Side-chain changes in an antibody Fv designed against a LytTR family DNA-binding domain-containing protein from Bacteroidota

Target sequence: MSTFIYYAFTIAHLVLKDGEQIRVGLTMDELEEKLDPDDFFRVNRQHIIHVGSINSIQQYSSNKLRVVLKREPGREVVVSREKVPLFKQWLDK

Starting heavy and light variable domains, each numbered sequentially: VH: QVQLQESGPGLVKPSETLSLTCSVSGGLGRVHRWTWIRQPPGKGLEWVGYIDVNGDAEYNPSLKSRITISVAPSKNHFSLELTSMTAADTAVYYCARMSIIYVDDGTYWGQGTLVTVSS VL: DIVMTQSPVSLPVTPGEPASISCNSSQSLLDPFGTNLLDWYLQKPGQSPKLMIYLASKRDFGVPDRFSGSGSGTDFTLKISRVEAEDVGVYYCMQSLHDPYTFGPGTRVDIK

This is the structural model for those sequences.
Amino acid sequence: MSTFIYYAFTIAHLVLKDGEQIRVGLTMDELEEKLDPDDFFRVNRQHIIHVGSINSIQQYSSNKLRVVLKREPGREVVVSREKVPLFKQWLDK
Amino acid sequence: QVQLQESGPGLVKPSETLSLTCSVSGGLGRVHRWTWIRQPPGKGLEWVGYIDVNGDAEYNPSLKSRITISVAPSKNHFSLELTSMTAADTAVYYCARMSIIYVDDGTYWGQGTLVTVSS
Amino acid sequence: DIVMTQSPVSLPVTPGEPASISCNSSQSLLDPFGTNLLDWYLQKPGQSPKLMIYLASKRDFGVPDRFSGSGSGTDFTLKISRVEAEDVGVYYCMQSLHDPYTFGPGTRVDIK
């Protein structure tokens, strides 16, 4: 099961629950459309996260949030300003 | 405001299973950690475990073989079962919502319920 | 398990005077972004614990500004600038960086 997806080196990468990474031939836009929106949220251009991958949500700036991931807690995952209201709604907050 | 209320028996016989339910006002949300904490009389606080609304649970390793924590999102409940009760398990049991959202958020505890293990 | 310790065990105070409580953890409570996952709770007699300070230094809603938290890594302090009678109870620090969550043993604050 994927815990999050990131875009790097011109390709999307799925990070699985065990930490294994799988390169995917779909674009981030295609992945966003195909994934279950109840379980996955695109936080920025480079990251789609699974709800179960979240360890904490912290203030990043006055208008942005940081998601600390369970699997890779040092990865910088920032919810873009325009996504913050939708992200809060997606979290039921 | 979120309100939590523990319910269940106050008296449990040795070797039997404790079953507690926490009722939550206002829904469970997606990322909160629905937590059980206990406090033996006159002693400190011990984290028992938590569950999220997706059913992912974490248990205190000292109790893990005896714990089951469950969630019923449609009923706004989460529950604790603790098997093979002994006198050492006598405590006030609290349910709590421990948010992992550190922006405009609060932590909420129930009032606690005393569970006594006695023959 | 992260072992939490607190000092003093008991702290008798005179109303209007300051109080200071220390909490130490056996491992750093810093996450990768420099956030300390250390909370302070007050349990007043006969009540459930109430969150006072989160992330080492942020006051929870409704907590008076005479309460302040400080510290980082393994060493943390809760200060009450002017103790009032309503501040009596047992103060617990708690870490939530690593499972299992662990509490300190508590510091009893009483009016002498």
């Amino acid at each position: 099961m994927s815990t999050f997806i990131y875009y790097a080196f011109t390709i999307a990468h799925l990070v699985l629950k065990d930490g294994e990474q799988i390169r995917v031939g779909l674009t981030m836009d295609e992945l966003e459309e195909k994934l279950d929106p109840d379980d996955f949220f695109r936080v920025n251009r480079q990251h789609i996260i699974h709800v179960g991958s979240i360890n904490s949500i912290q203030q990043y700036s006055s208008n942005k949030l940081r998601v600390v991931l369970k699997r890779e807690p040092g990865r910088e995952v920032v919810v873009s300003r325009e996504k913050v209201p939708l992200f809060k709604q997606w979290l039921d907050k | 405001q979120v309100q939590l209320q523990e319910s269940g028996p106050g008296l449990v016989k040795p070797s039997e299973t404790l079953s507690l339910t926490c009722s939550v006002s206002g829904g469970l949300g997606r990322v909160h950690r629905w937590t059980w904490i206990r406090q033996p009389p006159g002693k400190g606080l011990e984290w028992v475990g938590y569950i999220d609304v997706n059913g992912d649970a974490e248990y205190n390793p000292s109790l893990k073989s005896r714990i089951t924590i469950s969630v019923a999102p449609s009923k706004n409940h989460f529950s604790l079962e603790l098997t093979s009760m002994t006198a050492a398990d006598t405590a006030v049991y609290y349910c709590a919502r421990m948010s992992i959202i550190y922006v405009d958020d609060g932590t909420y505890w129930g009032q606690g319920t005393l569970v006594t293990v006695s023959s | 398990d992260i072992v939490m310790t607190q000092s003093p065990v008991s702290l008798p105070v005179t109303p209007g005077e300051p109080a200071s409580i220390s909490c130490n953890s056996s491992q750093s409570l810093l996450d990768p972004f420099g956030t300390n996952l250390l909370d302070w709770y007050l349990q007043k007699p006969g009540q459930s614990p109430k969150l006072m300070i989160y992330l080492a230094s942020k006051r929870d809603f409704g907590v008076p500004d005479r309460f302040s938290g400080s510290g980082s890594g393994t060493d943390f302090t809760l200060k009450i600038s002017r103790v009032e009678a309503e501040d009596v109870g047992v103060y617990y620090c708690m870490q939530s960086l690593h499972d299992p969550y662990t509490f300190g043993p508590g510091t009893r604050v009483d009016i002498k």

All structures and binding outcomes below come from computational prediction rather than measurement.

Step 1. With methionine in place of heavy Tyr102, in CDR-H3, predicted binding is essentially unchanged. Both residues lie against target Ser56 and form a main-chain hydrogen bond with Ile57, on a target strand. Heavy Arg33 also gains a hydrogen bond to the backbone of target Asn55. Main-chain pairing needs no particular side chain, which may be why the aromatic ring is dispensable. The starting design remains the incumbent.

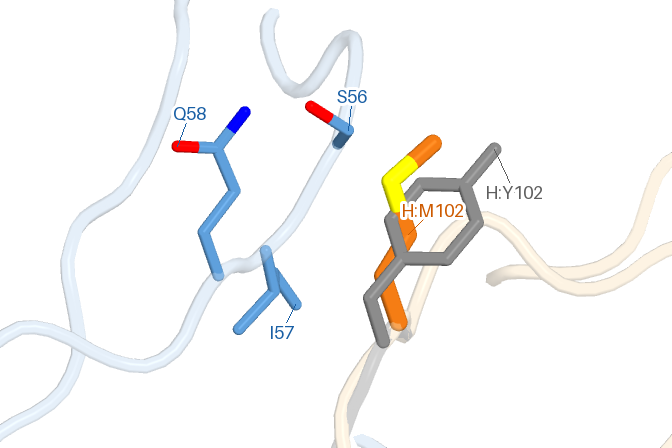
Methionine in place of heavy Tyr102 near target Ser56, Ile57 and Gln58, with the old side chain gray, the new one orange and target residues blue. In every panel, a dashed line is a polar contact in that particular model; some don't hold up in repeat predictions, and the text doesn't count them.

Step 2. Tyrosine in place of light Thr35, in CDR-L1, is predicted to destabilize the complex severely. The threonine rests on target Gln58 and hydrogen-bonds to it, whereas the variant cannot be placed reliably on the target. A plausible inference is that the rigid ring is too bulky for the space beside Gln58. Threonine stays.

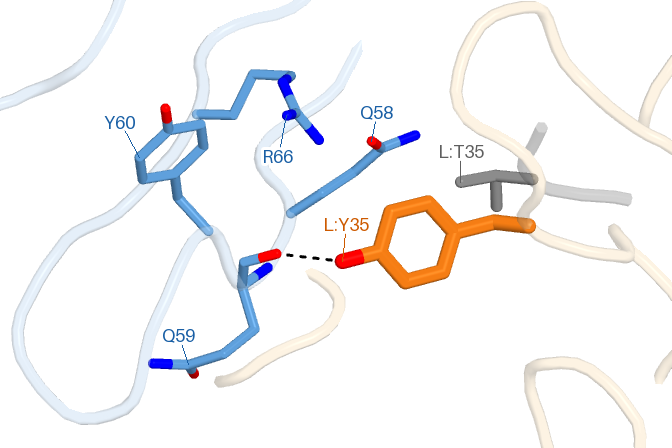
Tyrosine in place of light Thr35, with target Gln58, Gln59, Tyr60 and Arg66.

Step 3. Phenylalanine in place of heavy Arg30 (CDR-H1), tryptophan in place of heavy Ile101 (CDR-H3) and leucine in place of light Pro32 (CDR-L1) together make predicted binding much weaker. In the incumbent, Arg30 hydrogen-bonds to the backbone of target Asp38 and Trp90 and lies against both residues and Leu91. Ile101 touches target Ile57, and Pro32 meets the target loop at Pro73 and Gly74. The variant has no dependable binding mode, so lost hydrogen bonds, added bulk and altered loop shape cannot be separated as causes. None of the changes is kept.

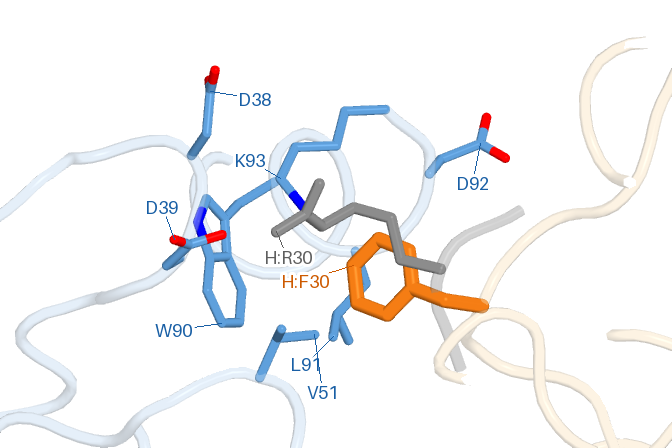
Phenylalanine in place of heavy Arg30, with target residues including Asp38, Trp90 and Leu91.

Step 4. Valine in place of heavy Ile101 leaves predicted binding about the same. The shorter branched side chain still reaches target Ile57, suggesting that the extra carbon of isoleucine adds little. The incumbent stands.

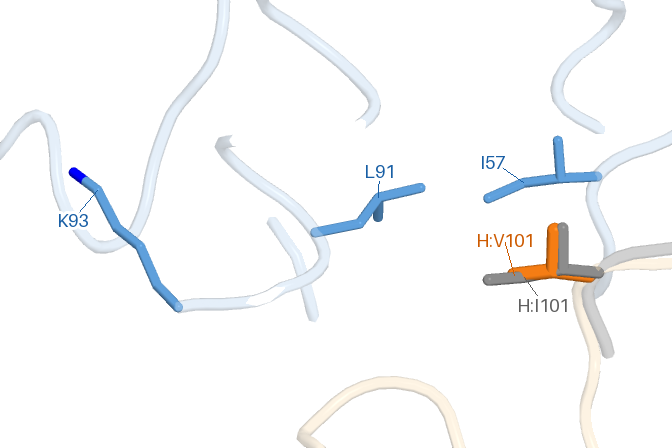
Valine in place of heavy Ile101, with target Ile57, Leu91 and Lys93.

Step 5. With leucine in place of heavy Asn54, in CDR-H2, the modelled interface improves. Asparagine only grazes Val51, which sits in a target helix, while leucine settles against it. An aliphatic side chain probably covers this nonpolar surface better than a polar amide of similar size. This variant becomes the incumbent.

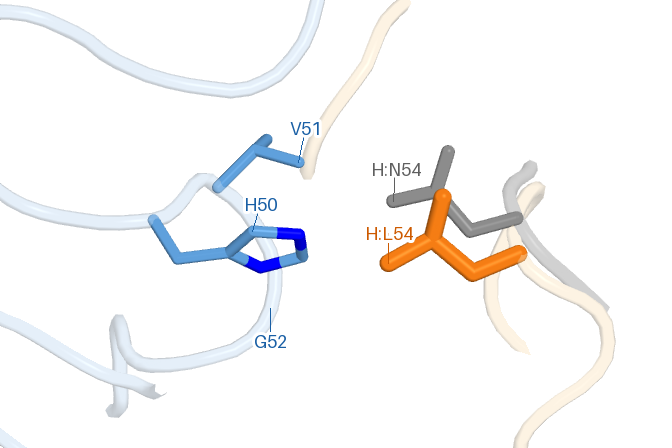
Leucine in place of heavy Asn54, with target His50, Val51 and Gly52.

Step 6. When tyrosine is put in place of heavy Arg30, predicted binding is sharply reduced. In the current incumbent, arginine contacts target Val51, Trp90, Leu91 and Lys93 and hydrogen-bonds to the backbone of Asp38 and Trp90. Tyrosine keeps only the contacts with Val51 and Lys93, and heavy Val103 loses touch with target Leu65. The site appears to need the flexible reach of arginine and its guanidinium group, which can donate hydrogen bonds to several backbone carbonyls at once. Arginine is retained.

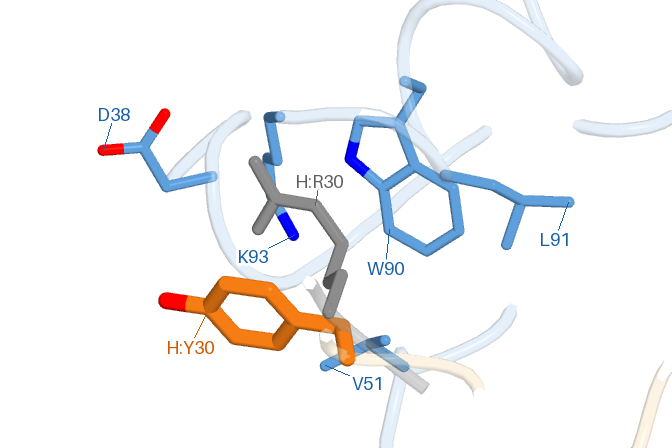
Tyrosine in place of heavy Arg30, with target Asp38, Val51, Trp90, Leu91 and Lys93.

Step 7. The heavy chain receives leucine in place of Gly29 (CDR-H1), aspartate in place of Leu54 and aspartate in place of Ile101, and predicted binding is weaker. Leu29, like the glycine, makes only marginal contact near target Asp92 and Lys93. Asp54 gives up the packing on target Val51 and brings a negative charge close to Asp39. Asp101 trades contact with target Ile57 for a salt bridge to Lys88. Elsewhere, heavy Ile100 shifts from target Ser56 to Ile57, heavy Val103 leaves Leu65, and heavy Arg33 gains a hydrogen bond to the Ile54 backbone. Lost packing and charge repulsion at heavy position 54 offer a reasonable explanation, although no change is isolated. The incumbent is unaltered.

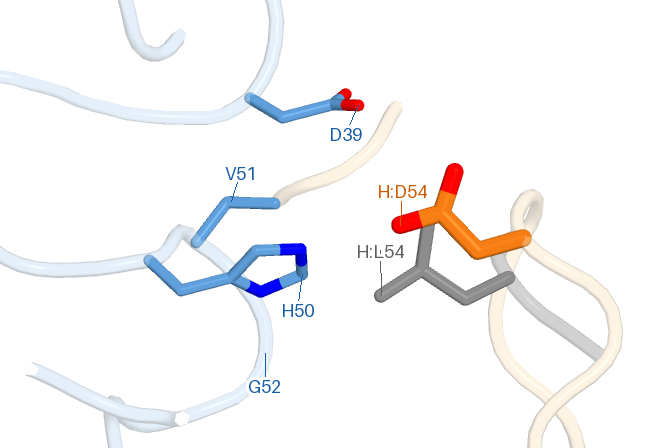
Aspartate in place of heavy Leu54, with target Asp39, His50, Val51 and Gly52.

Step 8. Valine in place of light Thr35 is predicted to stabilize the complex. It keeps the packing against target Gln58 while giving up the hydrogen bond, and heavy Arg30 regains contact with target Asp38. Valine has nearly the shape of threonine, with a methyl group instead of the hydroxyl, so nonpolar fit seems to matter more here than that hydrogen bond. Val35 joins heavy Leu54 in the new incumbent.

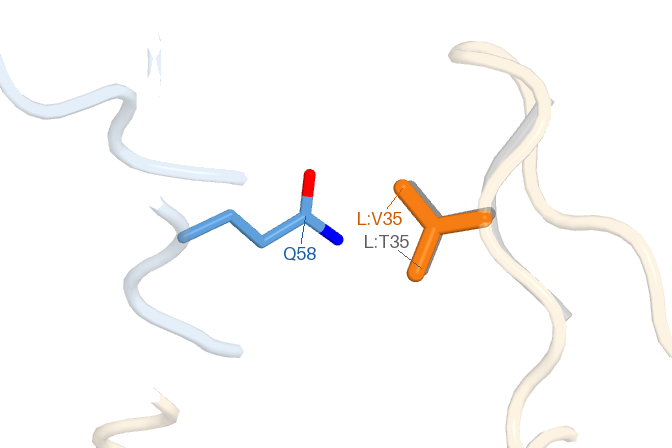
Valine in place of light Thr35, with target Gln58.

Step 9. With tyrosine in place of light Val35, the modelled interface deteriorates greatly. Valine sits against target Gln58, but the tyrosine variant adopts no trustworthy position on the target. The agreement with step 2 supports the inference that this site cannot accommodate so large a ring. Valine stays.

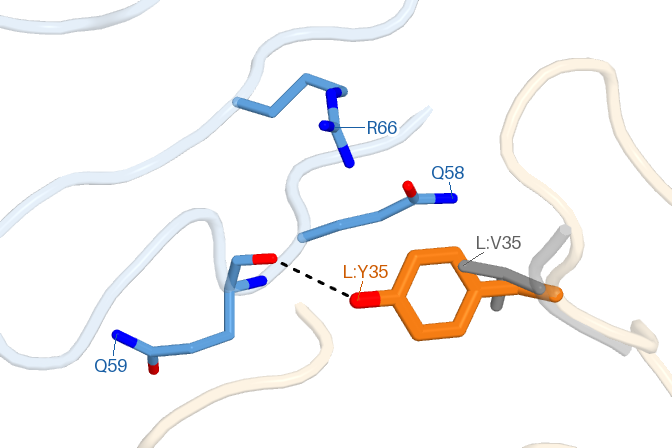
Tyrosine in place of light Val35, with target Gln58, Gln59 and Arg66.

Step 10. Lysine in place of heavy Val31 (CDR-H1), aspartate in place of heavy Ile101 and tyrosine in place of light Leu37 (CDR-L1) together make predicted binding much stronger. Val31 lies against target Leu91, whereas Lys31 forms a salt bridge with the neighboring helix residue Asp92. Leu37 has no persistent contact, but Tyr37 reaches the target strand, resting on Ser56 and hydrogen-bonding to Ser56 and Gln58. Asp101 only brushes Ile57 and lacks the Lys88 salt bridge seen in step 7. Heavy Arg30 gains a hydrogen bond to the target Leu91 backbone while losing packing on Asp38 and Leu91, and heavy Ile100 exchanges contact with Ser56 for Ile54. The new polar contacts of Lys31 and Tyr37 plausibly account for the gain, but individual contributions are unresolved. All three changes pass into the incumbent.

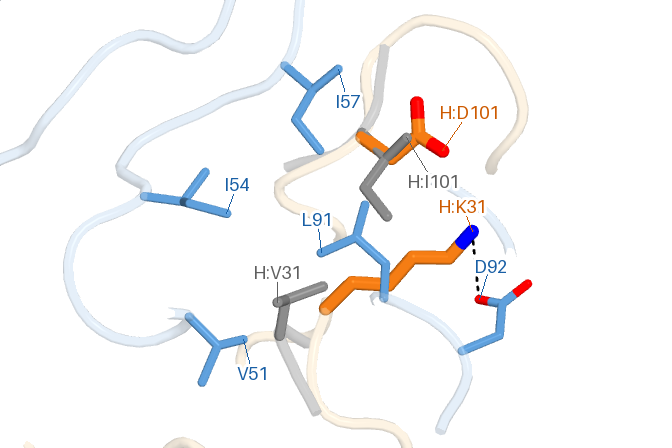
Lysine in place of heavy Val31 and aspartate in place of heavy Ile101, with target Val51, Ile54, Ile57, Leu91 and Asp92.

Step 11. Predicted binding is effectively unchanged by leucine in place of light Val35. Either side chain lies against target Gln58. The position evidently accepts a somewhat larger aliphatic group, though it does not accept tyrosine. The incumbent keeps valine.

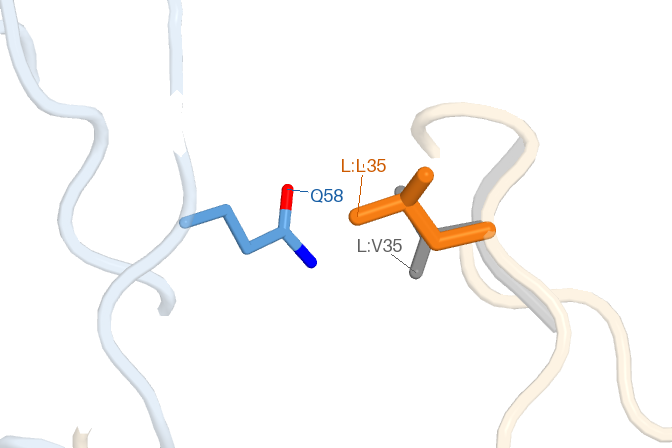
Leucine in place of light Val35, with target Gln58.

Step 12. Asparagine in place of heavy Arg30 is predicted to destabilize the complex markedly. Arginine now hydrogen-bonds to the backbone of target Asp38, Trp90 and Leu91 and lies along Val51, Trp90 and Lys93, while the variant gives no reliable arrangement with the target. Asparagine can donate hydrogen bonds, but it is uncharged and probably too short to span these groups. The change is discarded.

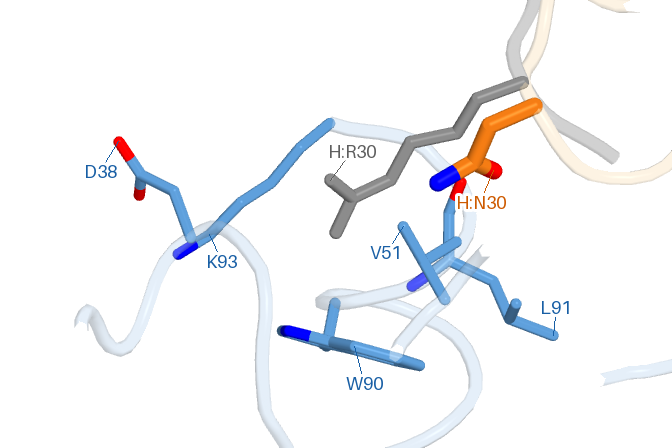
Asparagine in place of heavy Arg30, laid onto the incumbent's pose, with target Asp38, Val51, Trp90, Leu91 and Lys93.

Step 13. With glutamate in place of heavy Asp104, in CDR-H3, predicted binding stays at about the same level. Both acids form a salt bridge with Lys88 on a target helix, and the longer glutamate also packs against it. The flexible lysine can presumably meet a carboxylate at either length. Aspartate remains.

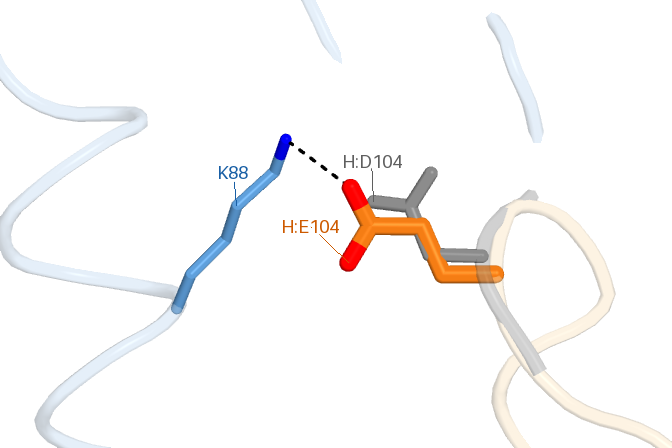
Glutamate in place of heavy Asp104, with target Lys88.

Step 14. Given histidine in place of heavy Arg30, isoleucine in place of heavy Val103 (CDR-H3) and proline in place of light Tyr37, predicted binding is greatly reduced. His30 keeps a hydrogen bond to the target Asp38 backbone, pairs its main chain with Leu91 and preserves much of the packing, but loses the bond to Trp90. Ile103 retains target Gln58 and Gln59 but not Leu65. Pro37 makes no lasting contact, forfeiting the hydrogen bonds to Ser56 and Gln58. The salt bridge from heavy Asp104 to Lys88 and the contact of light Phe33 with Glu76 also disappear. New hydrogen bonds from heavy Arg33 to the target Ile54 backbone and from heavy Tyr50 to Lys70, with packing of heavy Tyr102 on Gln58, apparently fail to compensate. The loss cannot be assigned to one change, and the incumbent stands.

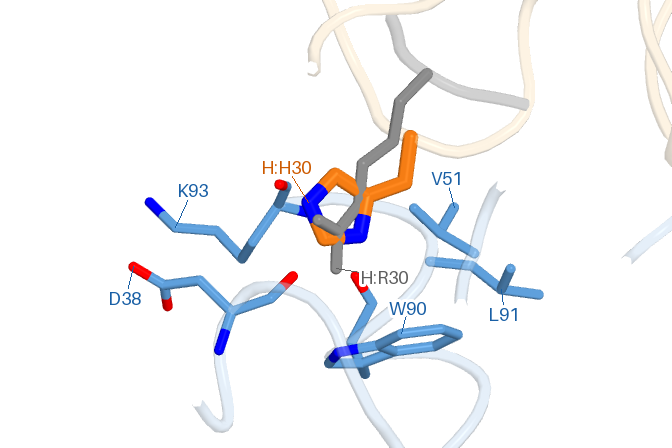
Histidine in place of heavy Arg30, with target Asp38, Val51, Trp90, Leu91 and Lys93.

Step 15. With leucine in place of heavy Arg30, asparagine in place of heavy Tyr102 and leucine in place of light Tyr37, the modelled interface deteriorates severely. The changes remove the guanidinium that engages the target backbone and both tyrosine rings that rest on Ser56. No well-defined complex emerges, so the new contacts are unknown. Steps 6 and 12 suggest that losing Arg30 could suffice, but the other changes may contribute. None is adopted.

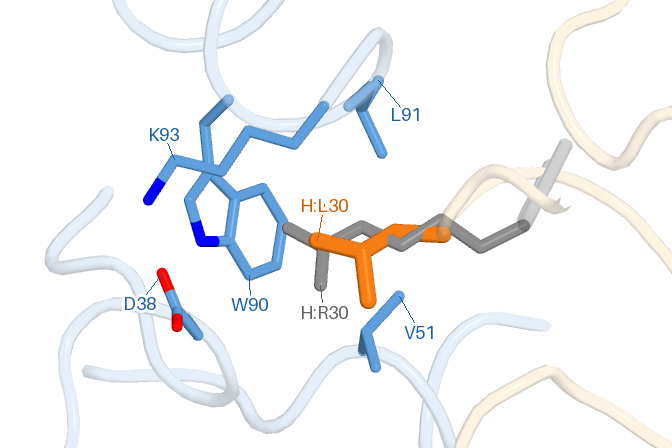
Leucine in place of heavy Arg30, with target Asp38, Val51, Trp90, Leu91 and Lys93.

The best design overall is that of step 10, carrying heavy Lys31, Leu54 and Asp101 and light Val35 and Tyr37. Its interface is modelled with confidence, and its predicted binding is much stronger than that of the starting design.

Final sequences: VH: QVQLQESGPGLVKPSETLSLTCSVSGGLGRKHRWTWIRQPPGKGLEWVGYIDVLGDAEYNPSLKSRITISVAPSKNHFSLELTSMTAADTAVYYCARMSIDYVDDGTYWGQGTLVTVSS VL: DIVMTQSPVSLPVTPGEPASISCNSSQSLLDPFGVNYLDWYLQKPGQSPKLMIYLASKRDFGVPDRFSGSGSGTDFTLKISRVEAEDVGVYYCMQSLHDPYTFGPGTRVDIK

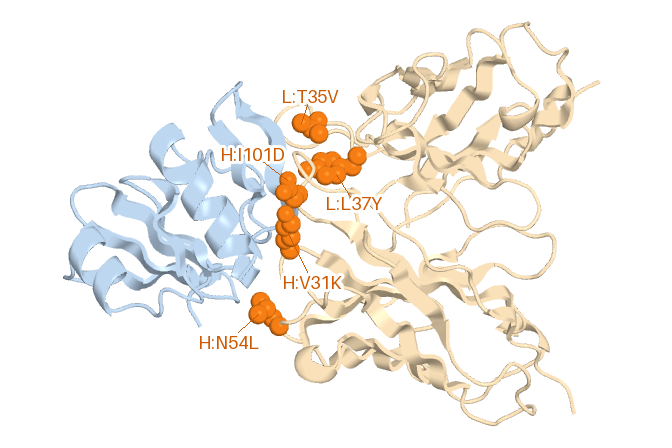
The final complex, with the target pale blue, the binder pale orange and side chains that differ from the start as orange spheres.

Against this target, the predictions favor arginine at heavy position 30, donating hydrogen bonds to the backbone of Asp38, Trp90 and Leu91. Every variant lacking it fares far worse, including those with tyrosine or asparagine as the only change. Nearby, they favor a nonpolar side chain such as heavy Leu54 over target Val51, where an acid risks repulsion from Asp39.

Along the target strand from Asn55 to Gln59, the favored design pairs the main chain of heavy Ile100 and Tyr102 with Ile57, with some side-chain latitude at heavy positions 101 and 102. Target Gln58 is best met by valine or leucine at light position 35, and tyrosine there should be avoided. Light Tyr37, hydrogen-bonded to Ser56 and Gln58, and heavy Lys31, paired with Asp92, are favored as part of a combination with heavy Asp101. Either acid serves at heavy position 104, opposite Lys88.

The remaining modelled contacts, not tested individually, are hydrogen bonds from heavy Arg33 to target Asn55 and from light Asp31 to Gln58, a salt bridge from heavy Asp56 to Lys17, and nonpolar packing by heavy Val103 on Gln58, Gln59 and Leu65 and by light Pro32 and Phe33 around Arg66, Val68 and the Pro73 to Glu76 loop.